# Side chains at the interface of a minibinder and a DUF3892 protein

The target was a DUF3892 domain-containing protein from Lactococcus: MAYRITHIHLSTSPAKSPMQIKEVKLEGGAIETAAEVAYFIGLGCEYYYVSPKGTLSYVESVHQQIKPPYIRSIHRAVGSDELCQLPLF

The starting minibinder: SSRRAQDLLYRIDEGGGEIGIEEAAEAARAFAELARRGPPERAKVVARRFAKLARRLPPEDKREFIERVMRPFFEEFGLQSTFEELAEEVLRQ

All structures and effects described here came from comparing computed models, and none was measured.

## The binder's helices and the target's aromatic residues

There was reason to expect that changing tyrosine 10 to tryptophan and arginine 42 to leucine made binding weaker. In the starting template, Tyr10 lay against the target's Tyr39 and Pro69 and hydrogen-bonded to the backbone of its Ala35 and Tyr39. The binder's Arg42 formed a salt bridge with target Glu32, hydrogen-bonded to its Tyr3 and Tyr47, and touched its Phe40. Tryptophan lacks the hydroxyl and leucine the charge, but the variant could not be placed reliably, and neither change could be singled out.

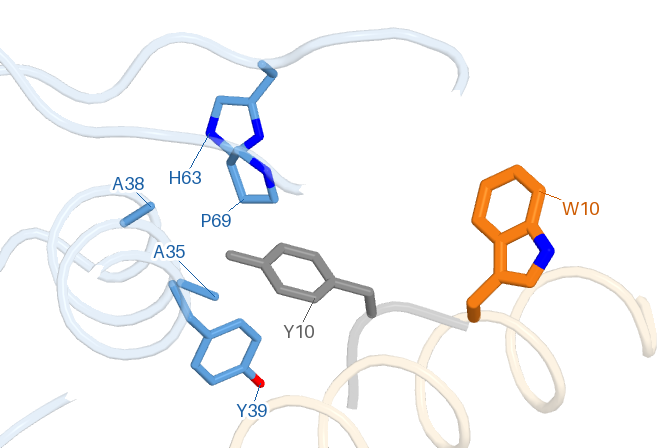
Tyrosine 10 (gray) to tryptophan (orange), laid onto the template's pose near target Ala35, Tyr39 and Pro69 (blue). In every panel, a dashed line is a polar contact in that particular model; the description keeps to bonds found in a majority of the models.

Within the binder, changing leucine 34 to phenylalanine decreased predicted affinity. Leu34, on the second helix, had rested against target Glu36 and Phe40. The variant's position was uncertain, though a rigid ring may have been too bulky there.

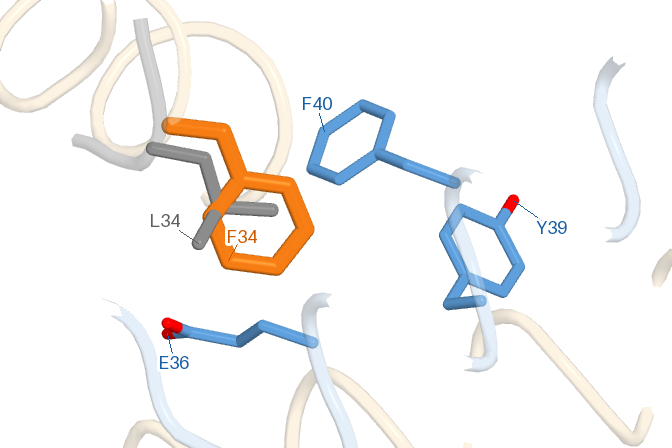
Leucine 34 to phenylalanine, beside target Glu36, Tyr39 and Phe40.

Changing glutamate 41 to isoleucine along with valine 45 to tyrosine seemed to diminish modelled affinity. The binder's loop residue Glu41 had touched target Met1, while Val45, on its third helix, nestled among target Met1, Phe40, Leu43 and Cys45. Tyrosine might have crowded that patch, but paired changes and an unresolved binding mode left the cause open.

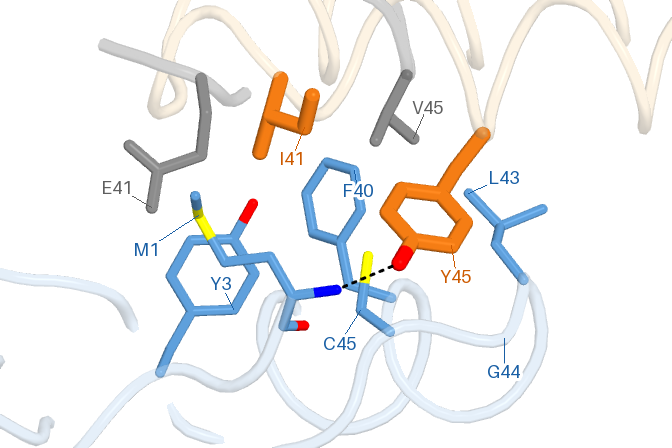
Valine 45 to tyrosine and glutamate 41 to isoleucine, with target Met1, Phe40, Leu43 and Cys45.

The variant with aspartate 13 to asparagine and valine 45 to alanine was one to drop, predicted to bind worse. Asp13, on the binder's first helix, had hydrogen-bonded to target Tyr39. Asparagine might accept that bond less well, and alanine would fill less space than valine, but no dependable complex emerged to support either idea.

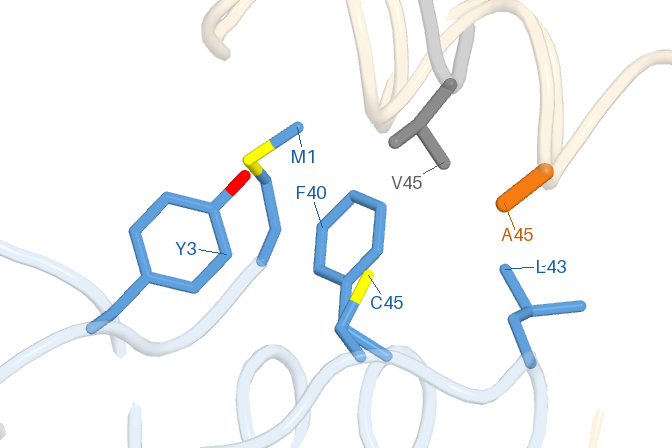
Valine 45 to alanine, facing target Met1, Phe40, Leu43 and Cys45.

## Charged positions on the third and first helices

For the binder in complex with the target, arginine 49 to phenylalanine was computed to be roughly affinity-neutral. This third-helix side chain moved from target Leu43 to target Tyr39. The binder shifted too, losing the hydrogen bonds from its Gln6 to target Thr33 and from its Tyr10 to the target backbone. Those losses may have offset the new aromatic contact, and the template kept arginine.

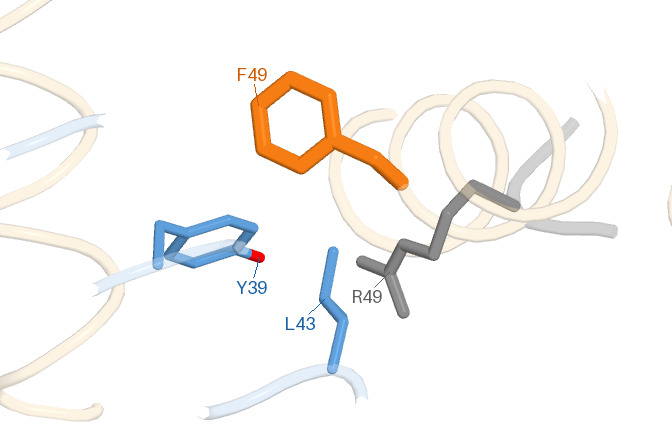
Arginine 49 to phenylalanine, near target Tyr39 and Leu43.

Arginine 42 to tyrosine, applied to this template, yielded a looser predicted binder. The model found no convincing placement. Tyrosine can pack and hydrogen-bond, but it cannot replace the salt bridge from the third helix to target Glu32.

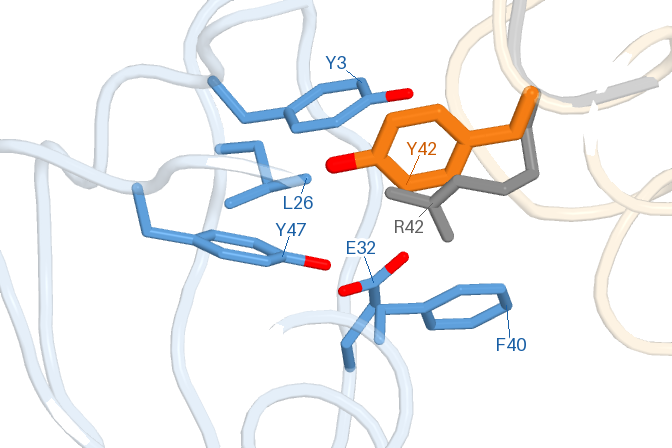
Arginine 42 to tyrosine, overlaid on the template's pose among target Tyr3, Glu32, Phe40 and Tyr47.

There was reason to expect that arginine 42 to valine also weakened binding. The arrangement was again uncertain, but a short, nonpolar side chain could reproduce none of arginine's polar bonds to target Tyr3, Glu32 and Tyr47.

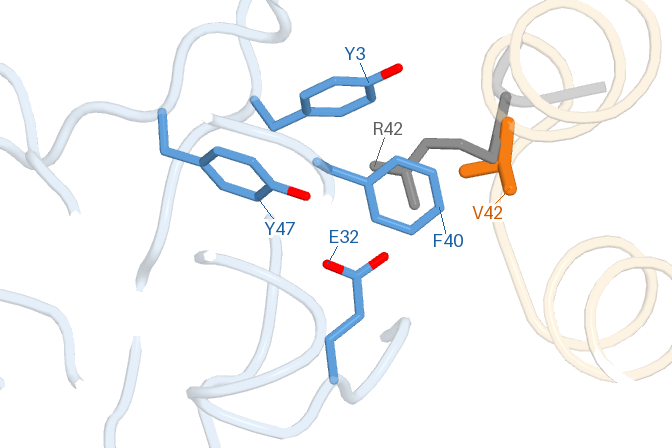
Arginine 42 to valine, overlaid on the template's pose beside target Tyr3, Glu32, Phe40 and Tyr47.

Changing the binder's aspartate 13 to glutamate did not appreciably alter its computed affinity. Glutamate retains the carboxylate that had bonded to target Tyr39, though the complex was too uncertain to show whether that bond survived. The starting design remained the template.

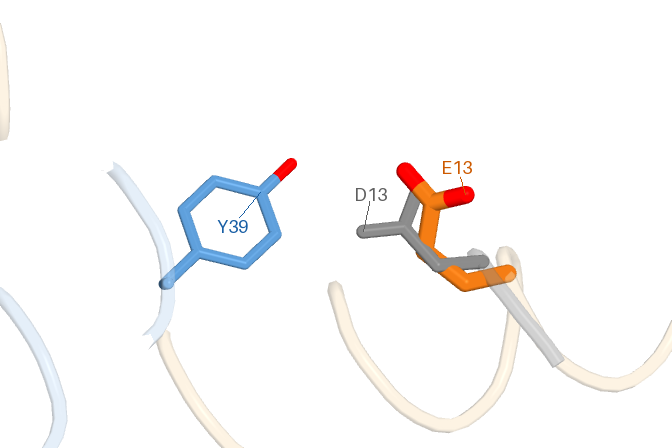
Aspartate 13 to glutamate, next to target Tyr39.

## The binder's N-terminus and target Glu36

Changing arginine 3 to serine and glutamine 6 to alanine seemed to enhance predicted affinity greatly. Arg3, in the binder's opening loop, had made no consistent contact, whereas Ser3 touched and hydrogen-bonded to target Glu36. On the first helix, Ala6 gave up glutamine's hydrogen bond to target Thr33 and settled against target Ala35 and Glu36.

Elsewhere, the binder's Tyr10 lost its bond to the backbone of target Ala35, and its Asp13 stopped packing against target Tyr39. Smaller side chains may have let this end fit the target helix more closely, although neither change was tested alone. Both went into the new template.

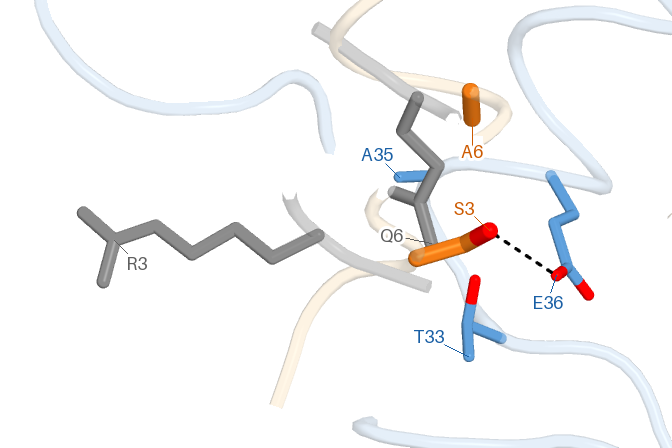
Arginine 3 to serine and glutamine 6 to alanine, with target Thr33, Ala35 and Glu36.

## Opposite target Leu43

The arginine 49 to methionine variant was dropped, as it was modelled to bind worse. Methionine still touched target Leu43. However, the binder's Arg42 lost its hydrogen bond to target Tyr3, and its Val45 replaced its Val46 against target Phe40, so the cost may have come from a resettling of the third helix.

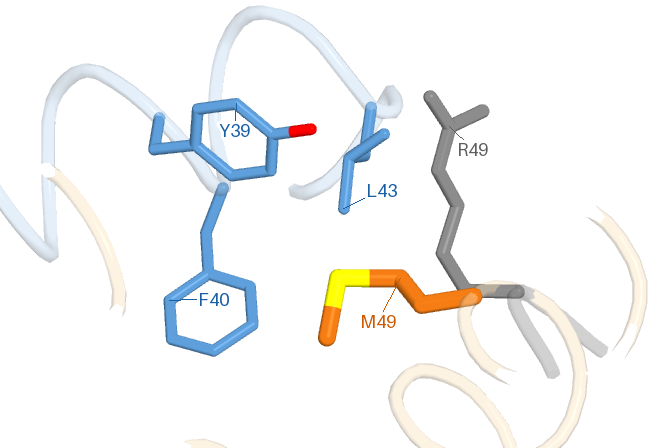
Arginine 49 to methionine, near target Tyr39, Phe40 and Leu43.

In the modelled complex, arginine 49 to aspartate was a strongly affinity-reducing change. No trustworthy binding mode remained. Aspartate may have been too short to reach target Leu43 as arginine had, leaving a charge beside a hydrophobic surface.

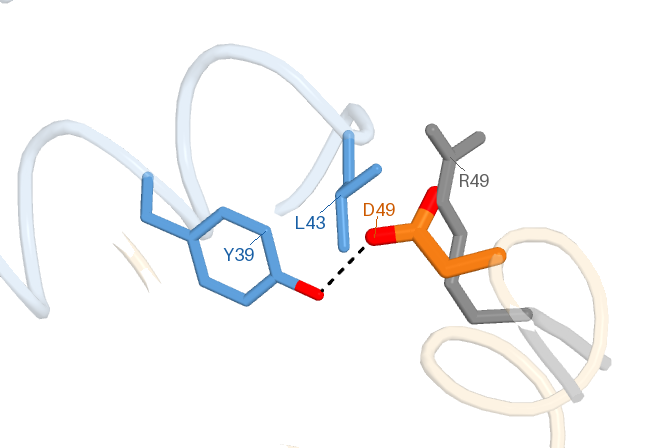
Arginine 49 to aspartate, with target Tyr39 and Leu43.

## The second helix and the following loop

Glutamate 41 to leucine yielded a binder predicted to hold the target more tightly. Glutamate had touched target Met1 and Tyr3, while leucine touched only the methionine, plausibly a better partner for a nonpolar side chain. The binder's Asp13 and Val45 regained packing against target Tyr39 and Phe40, respectively, and its Arg37 bonded to the backbone of target Ile31. Its Arg42 lost the bond to target Tyr3, suggesting that this bond was dispensable. Leu41 joined the template.

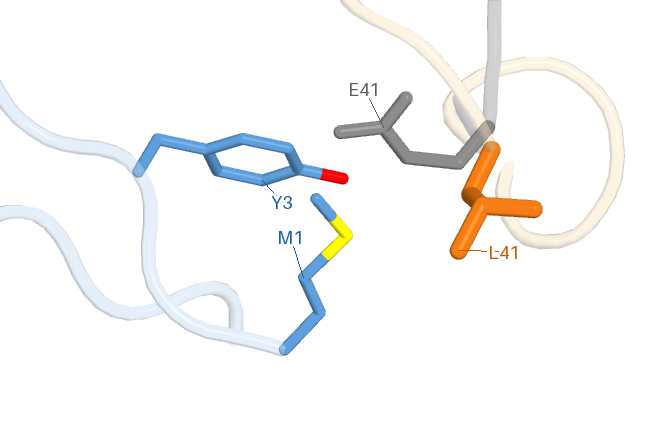
Glutamate 41 to leucine, beside target Met1 and Tyr3.

There was reason to expect that phenylalanine 31 to tyrosine made binding stronger. The ring, on the binder's second helix, stayed against target Tyr39, and the added hydroxyl supplied a hydrogen bond to it. That apparently outweighed losing the bond between binder Arg37 and target Ile31, and Tyr31 was carried forward.

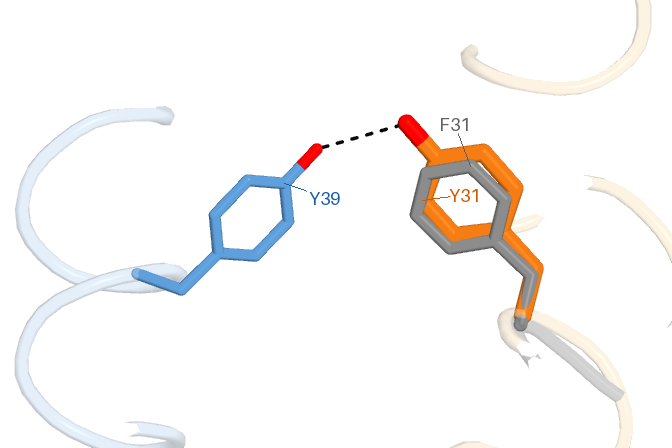
Phenylalanine 31 to tyrosine, next to target Tyr39.

Within the binder, changing proline 39 to valine sharply decreased predicted affinity. Proline had fitted against target Tyr3, Leu26 and Ala30, whereas valine met target Glu32 and Phe40. The binder's Val45 also slid from target Phe40 to Leu43. Proline's rigid ring probably held the loop in a shape that suited this surface.

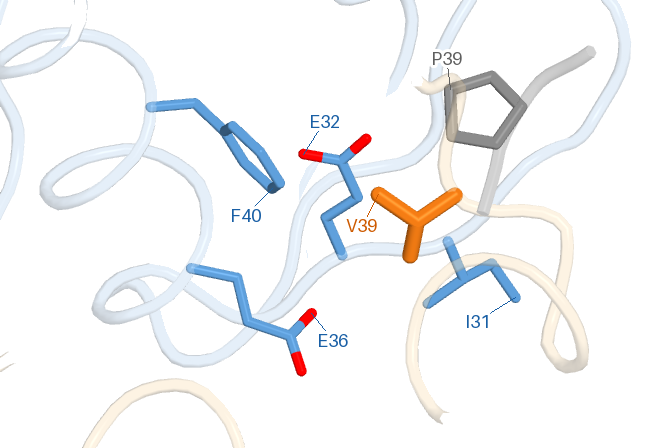
Proline 39 to valine, with the template laid onto the variant's pose near target Glu32 and Phe40.

## Around target Leu43, Tyr39 and Glu32

Arginine 49 to glutamate seemed to leave computed affinity about intact, and was not adopted. Glutamate kept the contact with target Leu43, so negative charge alone was unlikely to explain the aspartate result, although the templates differed. Nor was reach the whole story, since methionine had made the same contact and fared worse.

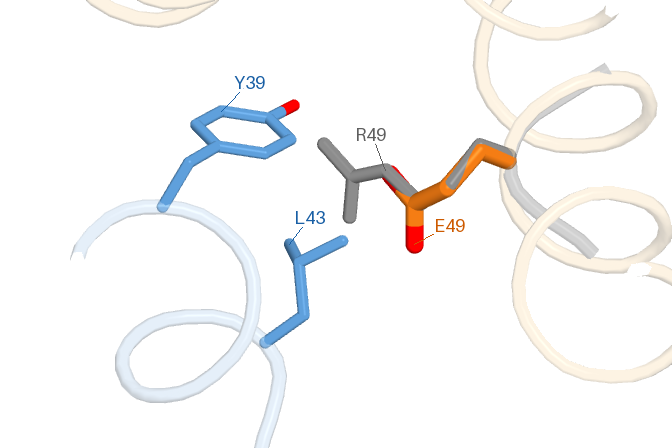
Arginine 49 to glutamate, near target Tyr39 and Leu43.

The tyrosine 31 to methionine variant was one to discard, with weaker binding expected. Methionine made no lasting target contact, giving up both the ring packing and the hydrogen bond with target Tyr39. The binder's Asp13 also stopped packing there. New contacts from its Tyr10 to the backbone of target Ala38, and from its Val45 to target Leu43, apparently did not compensate.

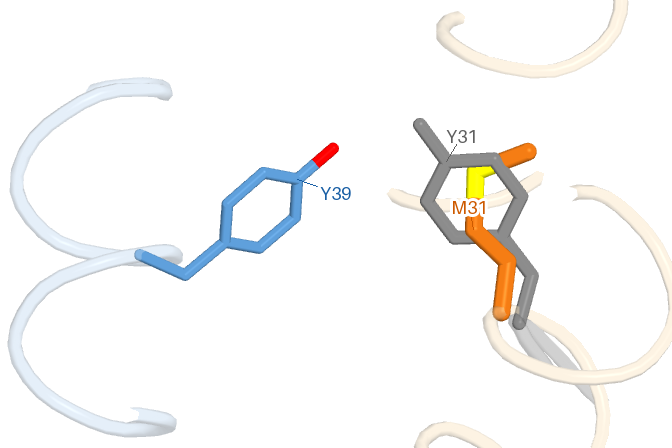
Tyrosine 31 to methionine, beside target Tyr39.

For the binder in complex, arginine 42 to aspartate was predicted to be a severely affinity-reducing change. The model could not settle on a placement. Aspartate would put a negative charge near target Glu32, likely turning attraction into repulsion, while forfeiting arginine's reach to target Tyr3, Phe40 and Tyr47.

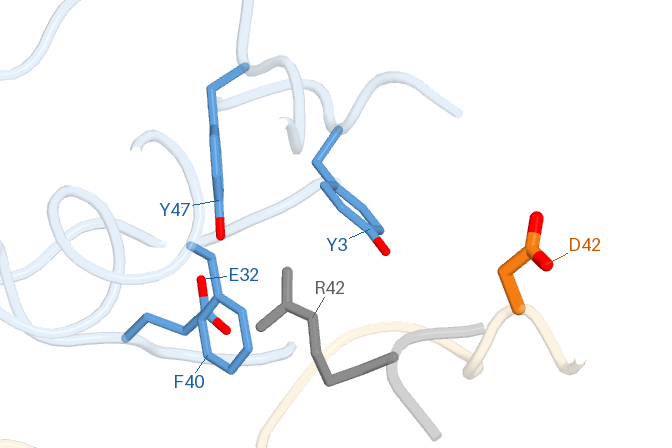
Arginine 42 to aspartate, laid onto the template's pose among target Tyr3, Glu32, Phe40 and Tyr47.

## The whole interface

The best design combined arginine 3 to serine, glutamine 6 to alanine, phenylalanine 31 to tyrosine and glutamate 41 to leucine. Its interface was modelled with confidence, and its predicted binding was far better than that of the start.

Its sequence: SSSRAADLLYRIDEGGGEIGIEEAAEAARAYAELARRGPPLRAKVVARRFAKLARRLPPEDKREFIERVMRPFFEEFGLQSTFEELAEEVLRQ

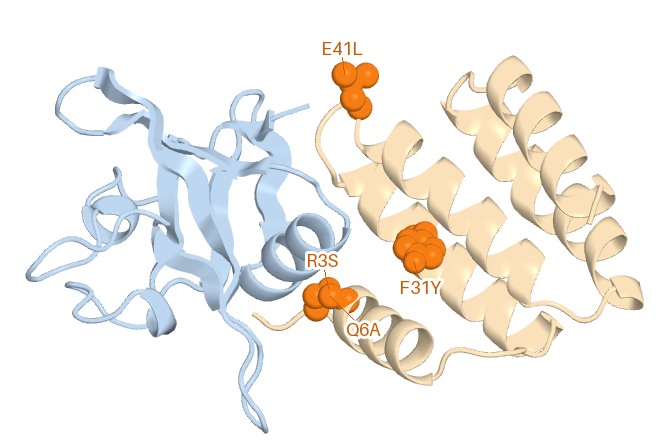
The final complex, with the target pale blue, the binder pale orange and side chains that differ from the start as orange spheres.

The predictions favored a binder that surrounded target Tyr39 with its own Leu9, Tyr10, Asp13 and Tyr31, with a hydroxyl-bearing ring preferred at 31. Around target Glu36, they favored the binder's small Ser3 and Ala6 as a pair, alongside Leu34 and a salt bridge from Arg37. Toward the target's strands and N-terminus, the binder did best with rigid Pro39, nonpolar Leu41 and long, positive Arg42, while its Val45 and Val46 covered target Phe40.

Binder position 49 tolerated phenylalanine or glutamate in place of arginine, but not methionine or aspartate. The predictions also argued against phenylalanine at 34, methionine at 31 and every replacement tried at 42. Along with aspartate at 49, the choices most worth avoiding were valine in place of the loop's proline and an acid facing target Glu32.